Shaping a nanobody against CutA

The target is the cation tolerance protein CutA from Gemmatimonadota, possibly a single domain of it.

Target sequence: MPQQAEASTLLVLTTLPDGETARTMLRMLLERHLVACGTVLEGVTSVYRWEGTIEEAREVQVLLKTSSGRWEALRDAVEELHPYDVPELLALPVTTGLPAYLAWVGRETQLEGKSG

Starting nanobody: QVQLVESGGGLVQAGGSLRLACIASGRIFSNYVMAWFRQAPGKEREFVAAILVALGVTYYGESVKGRFTISRDNAKNTVYLQMNRLKPEDTAVYFCAAGRPRHRPGEDEESYKFWGQGTQVTVSS

Modelled complex:
């Protein structure tokens, strides 16, 4: 079993109110090399407790792929950009995947001009 | 202590244009939403437009879509509402508001913690 590089892949979950907002934030994150890609899943209903009341909302689920070395910068950017008071922002480690895909994620999330 | 001050209201003939401004004094977080609401005499307050300060994404009420444009100038801490092709039905007090929603900006009036005192727009026929 190959050892993961120091910068392993993360799957990061966040929700946004609609597809336009999700794609807009995703473009900004891509331009900063904070993610390699994102998938926007529409047609999602979230059910949650907020300030004492159980609420439902239609949202979109965003799945981001990045490297663990970019996590803190990604978190800070989402806090700057995300319109919600307390946004969902969860990072799940990817334990394995297609090696070429994982390598691609690592290369796309390096700062411009650093790739080898 | 965030204060929102509206300006640019007034009397205008139908078909005309006005540009409202909302200037925020104090600290507005980059992830805030700035919005315009309006209230005509005897009617409930209605959502007009919103802009996400950080992302620049805009939202519009159905009755103003295509005629009004919301925009921002972050250097001046100001949000604008350009109102074109005004109709007598647009007559109202226009309020600027700011907050962080849990839902789409027009669906969660309670999420707006800061409100201006309003500016009157009157559209004559």
């Amino acid at each position: 079993m190959p050892q993961q590089a120091e910068a392993s892949t993360l799957l990061v979950l966040t929700t946004l109110p609609d597809g336009e907002t999700a794609r807009t934030m995703l473009r900004m994150l891509l331009e900063r090399h904070l993610v390699a890609c994102g998938t926007v899943l529409e047609g999602v209903t979230s059910v949650y407790r907020w300030e004492g009341t159980i609420e439902e909302a239609r949202e979109v689920q965003v799945l981001l792929k990045t490297s663990s070395g970019r996590w803190e910068a990604l978190r800070d950017a989402v806090e700057e950009l995300h319109p919600y008071d307390v946004p969902e922002l969860l990072a799940l480690p990817v334990t394995t995947g297609l090696p070429a895909y994982l390598a691609w994620v690592g290369r796309e999330t390096q700062l411009e001009g650093k790739s080898g | 202590q965030v204060q929102l001050v509206e300006s640019g209201g007034g009397l205008v003939q139908a078909g005309g244009s006005l540009r409202l401004a909302c200037i925020a004094s104090g600290r507005i977080f980059s992830n805030y939403v700035m919005a315009w609401f309006r209230q005509a005499p005897g009617k409930e307050r209605e959502f007009v437009a919103a802009i996400l300060v950080a992302l620049g994404v805009t939202y519009y009420g159905e009755s103003v879509k295509g005629r009004f444009t919301i925009s921002r100038d972050n250097a001046k801490n100001t949000v604008y509402l350009q109102m074109n092709r005004l109709k007598p039905e647009d007559t109202a007090v226009y309020f600027c508001a700011a907050g962080r929603p849990r839902h789409r900006p027009g669906e969660d009036e309670e999420s707006y913690k800061f409100w201006g005192q309003g500016t009157q727009v009157t559209v004559s026929s």

Numbering is sequential along each chain, without an antibody scheme. The site spans a helical patch (target T21, T24, M25, M28, L81), a loop (P83, Y84, D85) and strands bearing aromatic and acidic residues (Y48, W50, E55, E59). All structures and binding effects here are predicted by computation, not measured in a laboratory.

Each variant is compared with the current lead, initially the starting nanobody. Edits are always in the nanobody.

Problem: What does A54->E + H103->Y do, in CDR2 and CDR3 respectively?

Solution: The pair is computed to be unfavorable. E54 rests on target L81 as alanine did, putting a charge beside a nonpolar residue. Y103 keeps histidine's contact with target A57 but loses its hydrogen bonds to Y48 and E55. Either edit could be responsible.

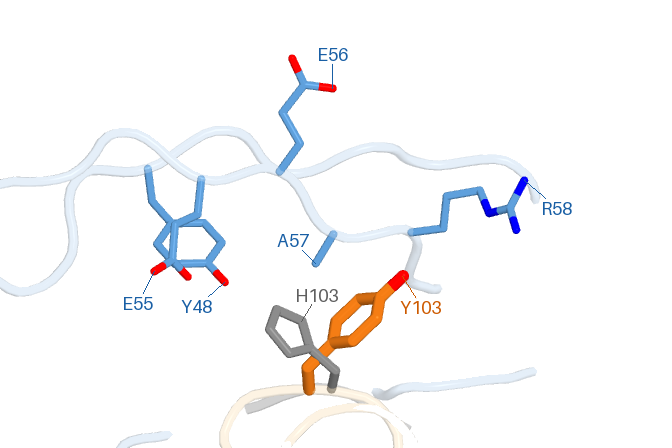
H103->Y near target Y48, E55 and A57, with the old side chain gray, the new one orange and target residues blue. Each close-up shows one of several predicted models, with close polar atoms joined by dashes; only those that persist from model to model count as bonds in the text.

Problem: How does L55->Y + P101->V, in CDR2 and CDR3, fare?

Solution: It is computed to be unfavorable. Y55 covers leucine's patch (target T24, M25, M28, L81) plus T21, and V101 adds backbone hydrogen bonds to target P83 and D85. However, the nanobody's H103 loses its hydrogen bonds and R104 its salt bridge to target D18, which may outweigh the gains.

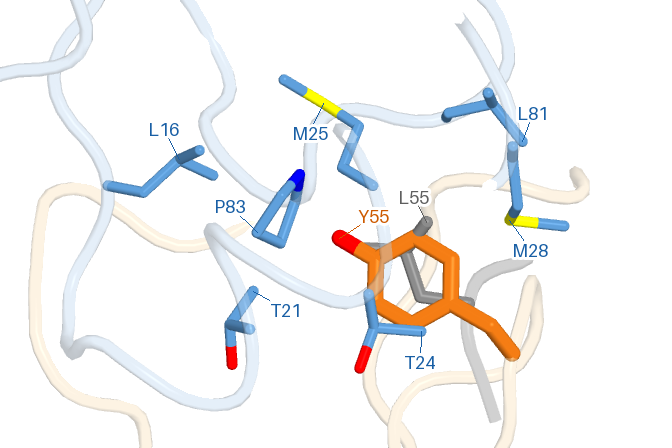
L55->Y among target T24, M25, M28 and L81.

Problem: What follows from N31->K in CDR1?

Solution: The computed effect is neutral, and the lead stays. Asparagine's hydrogen bond to the target H82 backbone disappears, as does the one from neighboring S30 to target E80, while lysine finds no stable partner. These bonds seem dispensable.

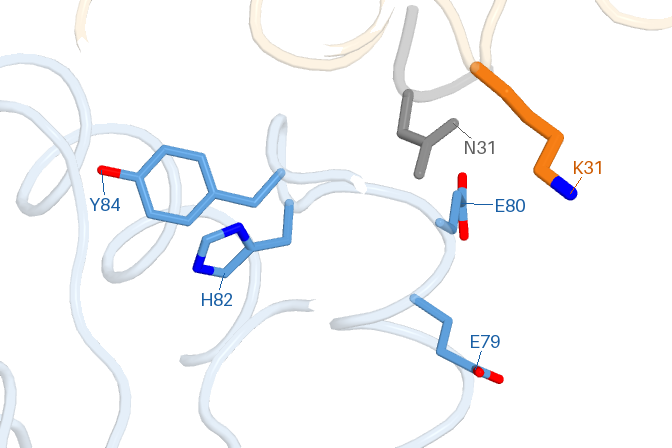
N31->K near target E79, E80 and H82.

Problem: What about P101->L + R102->S in CDR3?

Solution: This variant is computed to be favorable and becomes the current lead. Proline only grazed the target loop, whereas L101 lies against P83 and Y84 and forms a backbone hydrogen bond with P83, plausibly using the amide hydrogen that proline lacks. S102 gives up arginine's contact with target W50, and H103 trades its hydrogen bonds for one to target E59. Neither edit can be credited alone.

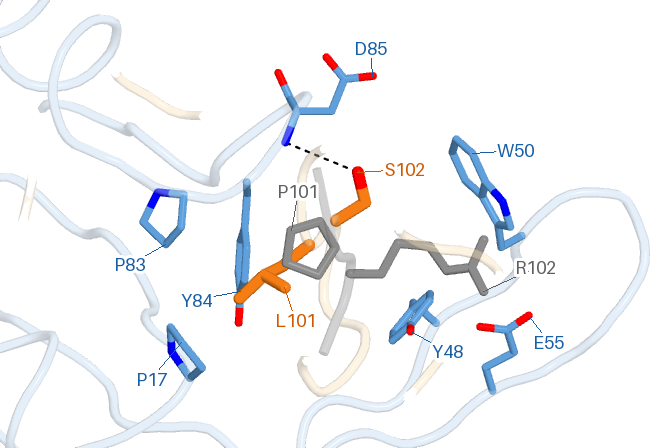
P101->L + R102->S near target W50, P83, Y84 and D85.

Problem: How does L101->G + S102->T compare?

Solution: The computed result is unfavorable. Glycine loses both leucine's packing and the backbone bond to target P83, while threonine, like serine, makes only glancing contact. The missing leucine is the likelier cause.

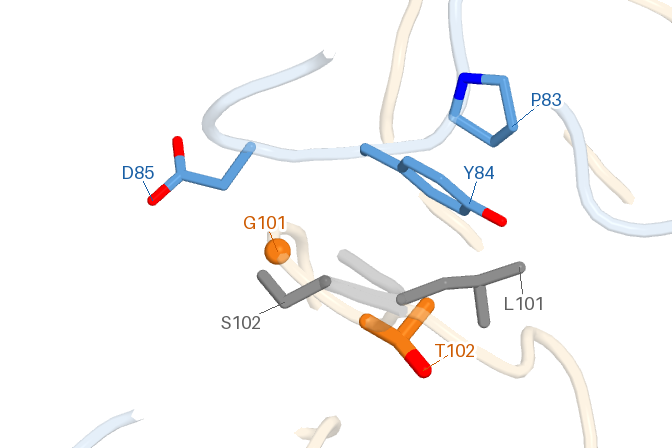
L101->G + S102->T near target P83, Y84 and D85, with the old nanobody overlaid on the new pose.

Problem: What happens with L55->F + Y59->E in CDR2?

Solution: This pair is computed to be strongly unfavorable. F55 keeps leucine's contacts and adds target T21 and P83. E59, however, loses tyrosine's hydrogen bonds to target D18 and T21 and its packing on D18. An acid may also be repelled by D18, though the two edits are not separated.

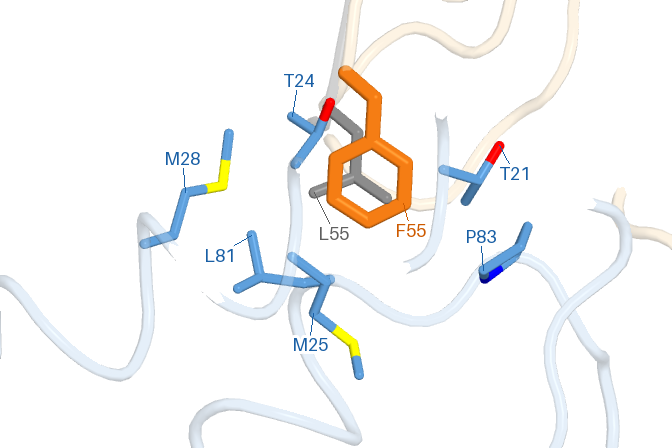
L55->F among target T21, M25, M28, L81 and P83.

Problem: What does R100->I + H103->L do in CDR3?

Solution: It is computed to be unfavorable. Both new side chains preserve the packing, I100 on target Y84 and D85 and L103 on Y48 and Y84. Being nonpolar, they cannot keep arginine's salt bridge to D85 or histidine's hydrogen bond to E59, and either loss might matter.

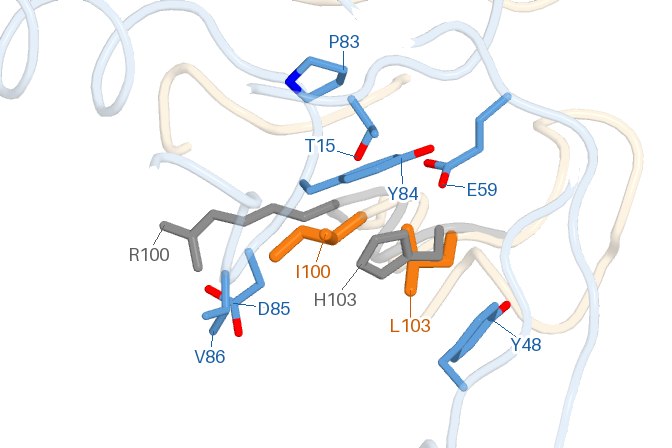
R100->I + H103->L near target Y48, E59, Y84 and D85.

Problem: How does N31->H + L101->G fare?

Solution: The computation finds it unfavorable. H31 loses a backbone bond to target E80. G101 bonds to the backbone of target D85 instead of P83, but has no side chain to cover P83 and Y84. Both variants with glycine here fall behind, suggesting that this packing matters.

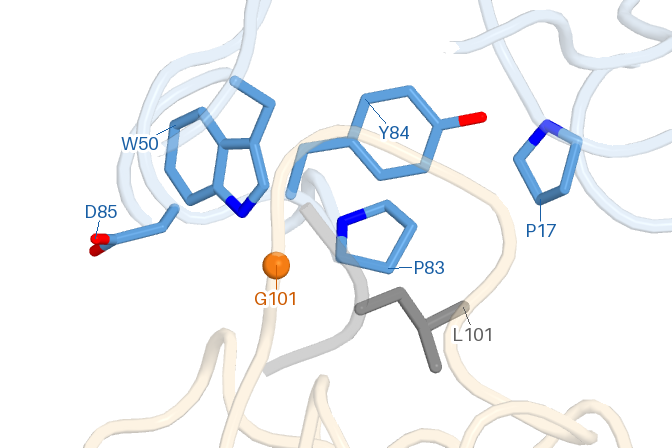
L101->G beside target P83, Y84 and D85.

Problem: What does H103->R do by itself?

Solution: It is computed to be neutral, leaving the lead unchanged. Arginine still lies against target Y48 but drops histidine's contacts with Y84 and E59, so that particular hydrogen bond appears inessential.

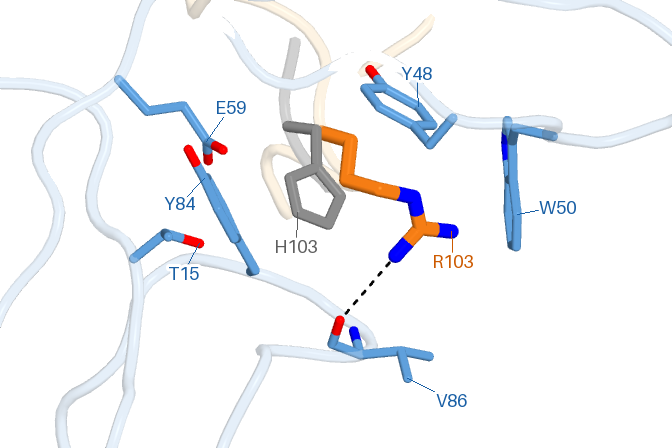
H103->R near target Y48, E59 and Y84.

Problem: And R100->V by itself?

Solution: The computed effect is again neutral, so the lead holds. Valine touches target D85 without the salt bridge, and the nanobody's N31 gains a hydrogen bond to the target Y84 backbone. The bridge seems expendable, which points to position 103 in the earlier R100->I + H103->L variant.

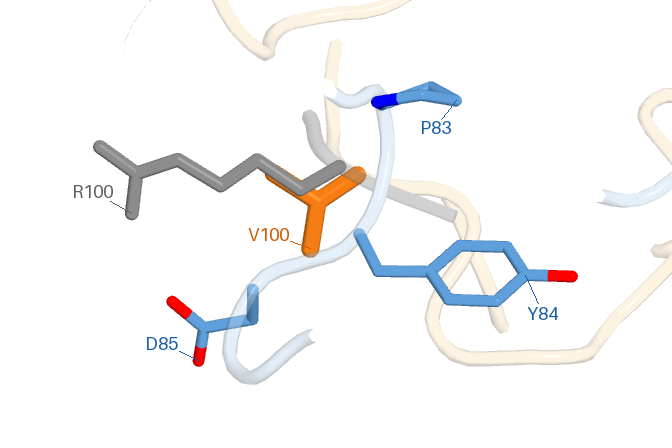
R100->V beside target Y84 and D85.

Problem: What comes of L52->I + H103->R, in CDR2 and CDR3?

Solution: The pair is computed to make no clear difference and is not kept. Isoleucine meets target T21 and P83 just as leucine does. R103 now forms a salt bridge with target E59, with no evident advantage over histidine's hydrogen bond.

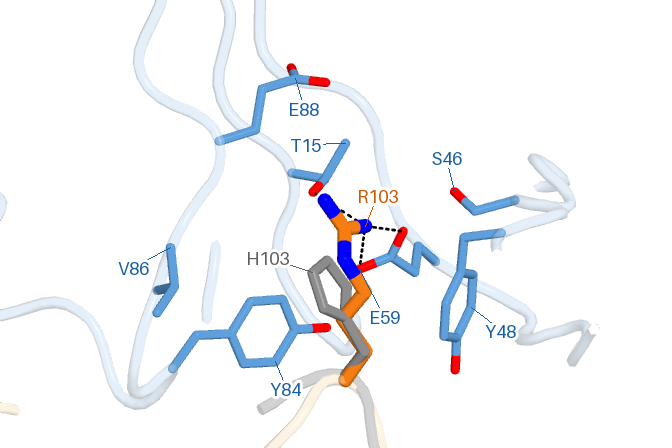
H103->R near target Y48, E59 and Y84.

Problem: How does R100->G + R104->V in CDR3 compare?

Solution: It is computed to be unfavorable. Glycine loses the salt bridge and the packing at target D85, while position 104 only brushes the target before and after. Since valine is tolerated at 100, lost packing or added flexibility may be the cost, though removing R104's charge could contribute.

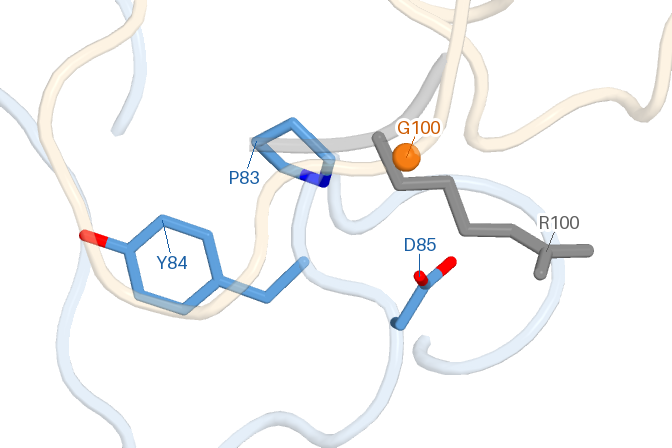
R100->G beside target P83, Y84 and D85.

Problem: What about H103->R + P105->S in CDR3?

Solution: Computed to be favorable, this variant becomes the current lead. R103 shifts from target Y48, Y84 and E59 to lie on W50 and form salt bridges with E51 and E55. The nanobody's S102 and L101 gain backbone hydrogen bonds with target W50 and D85. Position 105 has no lasting contact either way, but as H103->R alone is neutral, replacing the proline may let the loop rearrange.

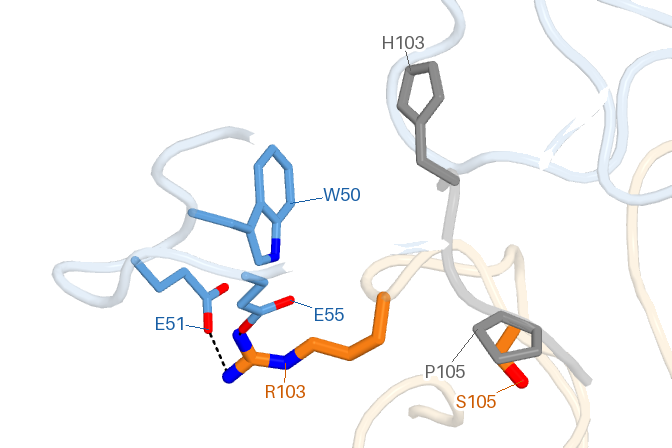
H103->R + P105->S with target W50, E51 and E55, the old nanobody overlaid on the new pose.

Problem: What does G106->P do in CDR3?

Solution: The edit is computed to be favorable and is carried forward. Neither residue holds a contact with the target, so contacts do not explain the gain. Proline may stiffen the loop in a useful shape.

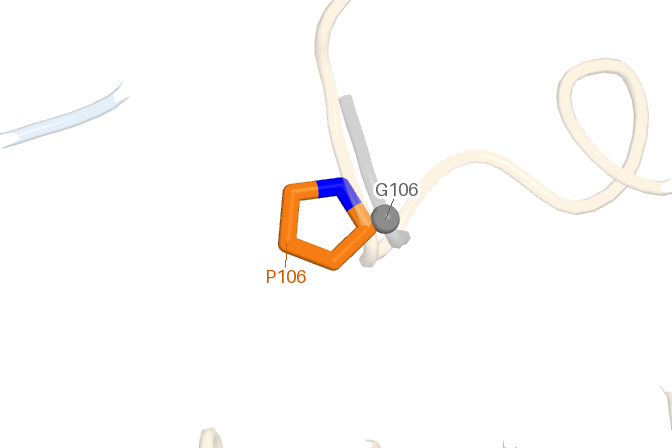
G106->P, with no target residue close enough to draw.

Problem: How does V57->H in CDR2 fare?

Solution: It is computed to be unfavorable. Histidine keeps valine's packing on target E20 and T24, reaches T21, and adds hydrogen bonds to T24 and the E20 backbone. The contacts do not account for the loss, though partly burying a polar ring may be costly.

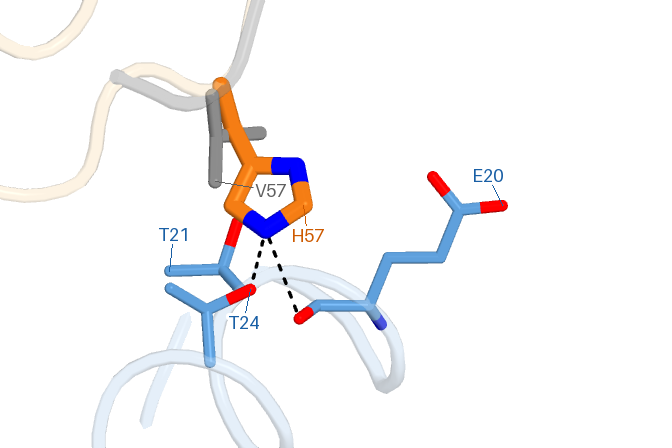
V57->H near target E20, T21 and T24.

The best design carries P101->L + R102->S + H103->R + P105->S + G106->P. It is computed to be far more favorable than the start, with a confidently predicted interface.

Final nanobody: QVQLVESGGGLVQAGGSLRLACIASGRIFSNYVMAWFRQAPGKEREFVAAILVALGVTYYGESVKGRFTISRDNAKNTVYLQMNRLKPEDTAVYFCAAGRLSRRSPEDEESYKFWGQGTQVTVSS

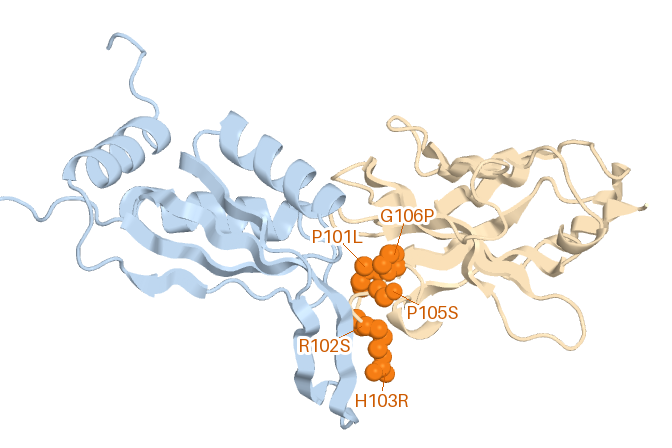
The final complex, with the target pale blue, the nanobody pale orange and the changed side chains as orange spheres.

Against CutA's helices, the predictions favor keeping the nanobody's compact nonpolar A54, L55 and V57, with Y59 hydrogen bonding to target D18 and T21. At the target's P83 to D85 loop, they favor leucine at 101, combining packing with backbone bonds, and a side chain at 100 that need not be charged. At the strands, the best model has S102 and R103 against target W50, R103 paired with E55, and R104 lying on Y48 and Y84 and paired with E59. Serine at 105 and proline at 106 probably help through loop shape.

The predictions disfavor histidine at 57. With less certainty, because these edits come in pairs, they also argue against glycine at 100 or 101, acids at 54 or 59, aromatic rings at 55, and tyrosine or leucine at 103.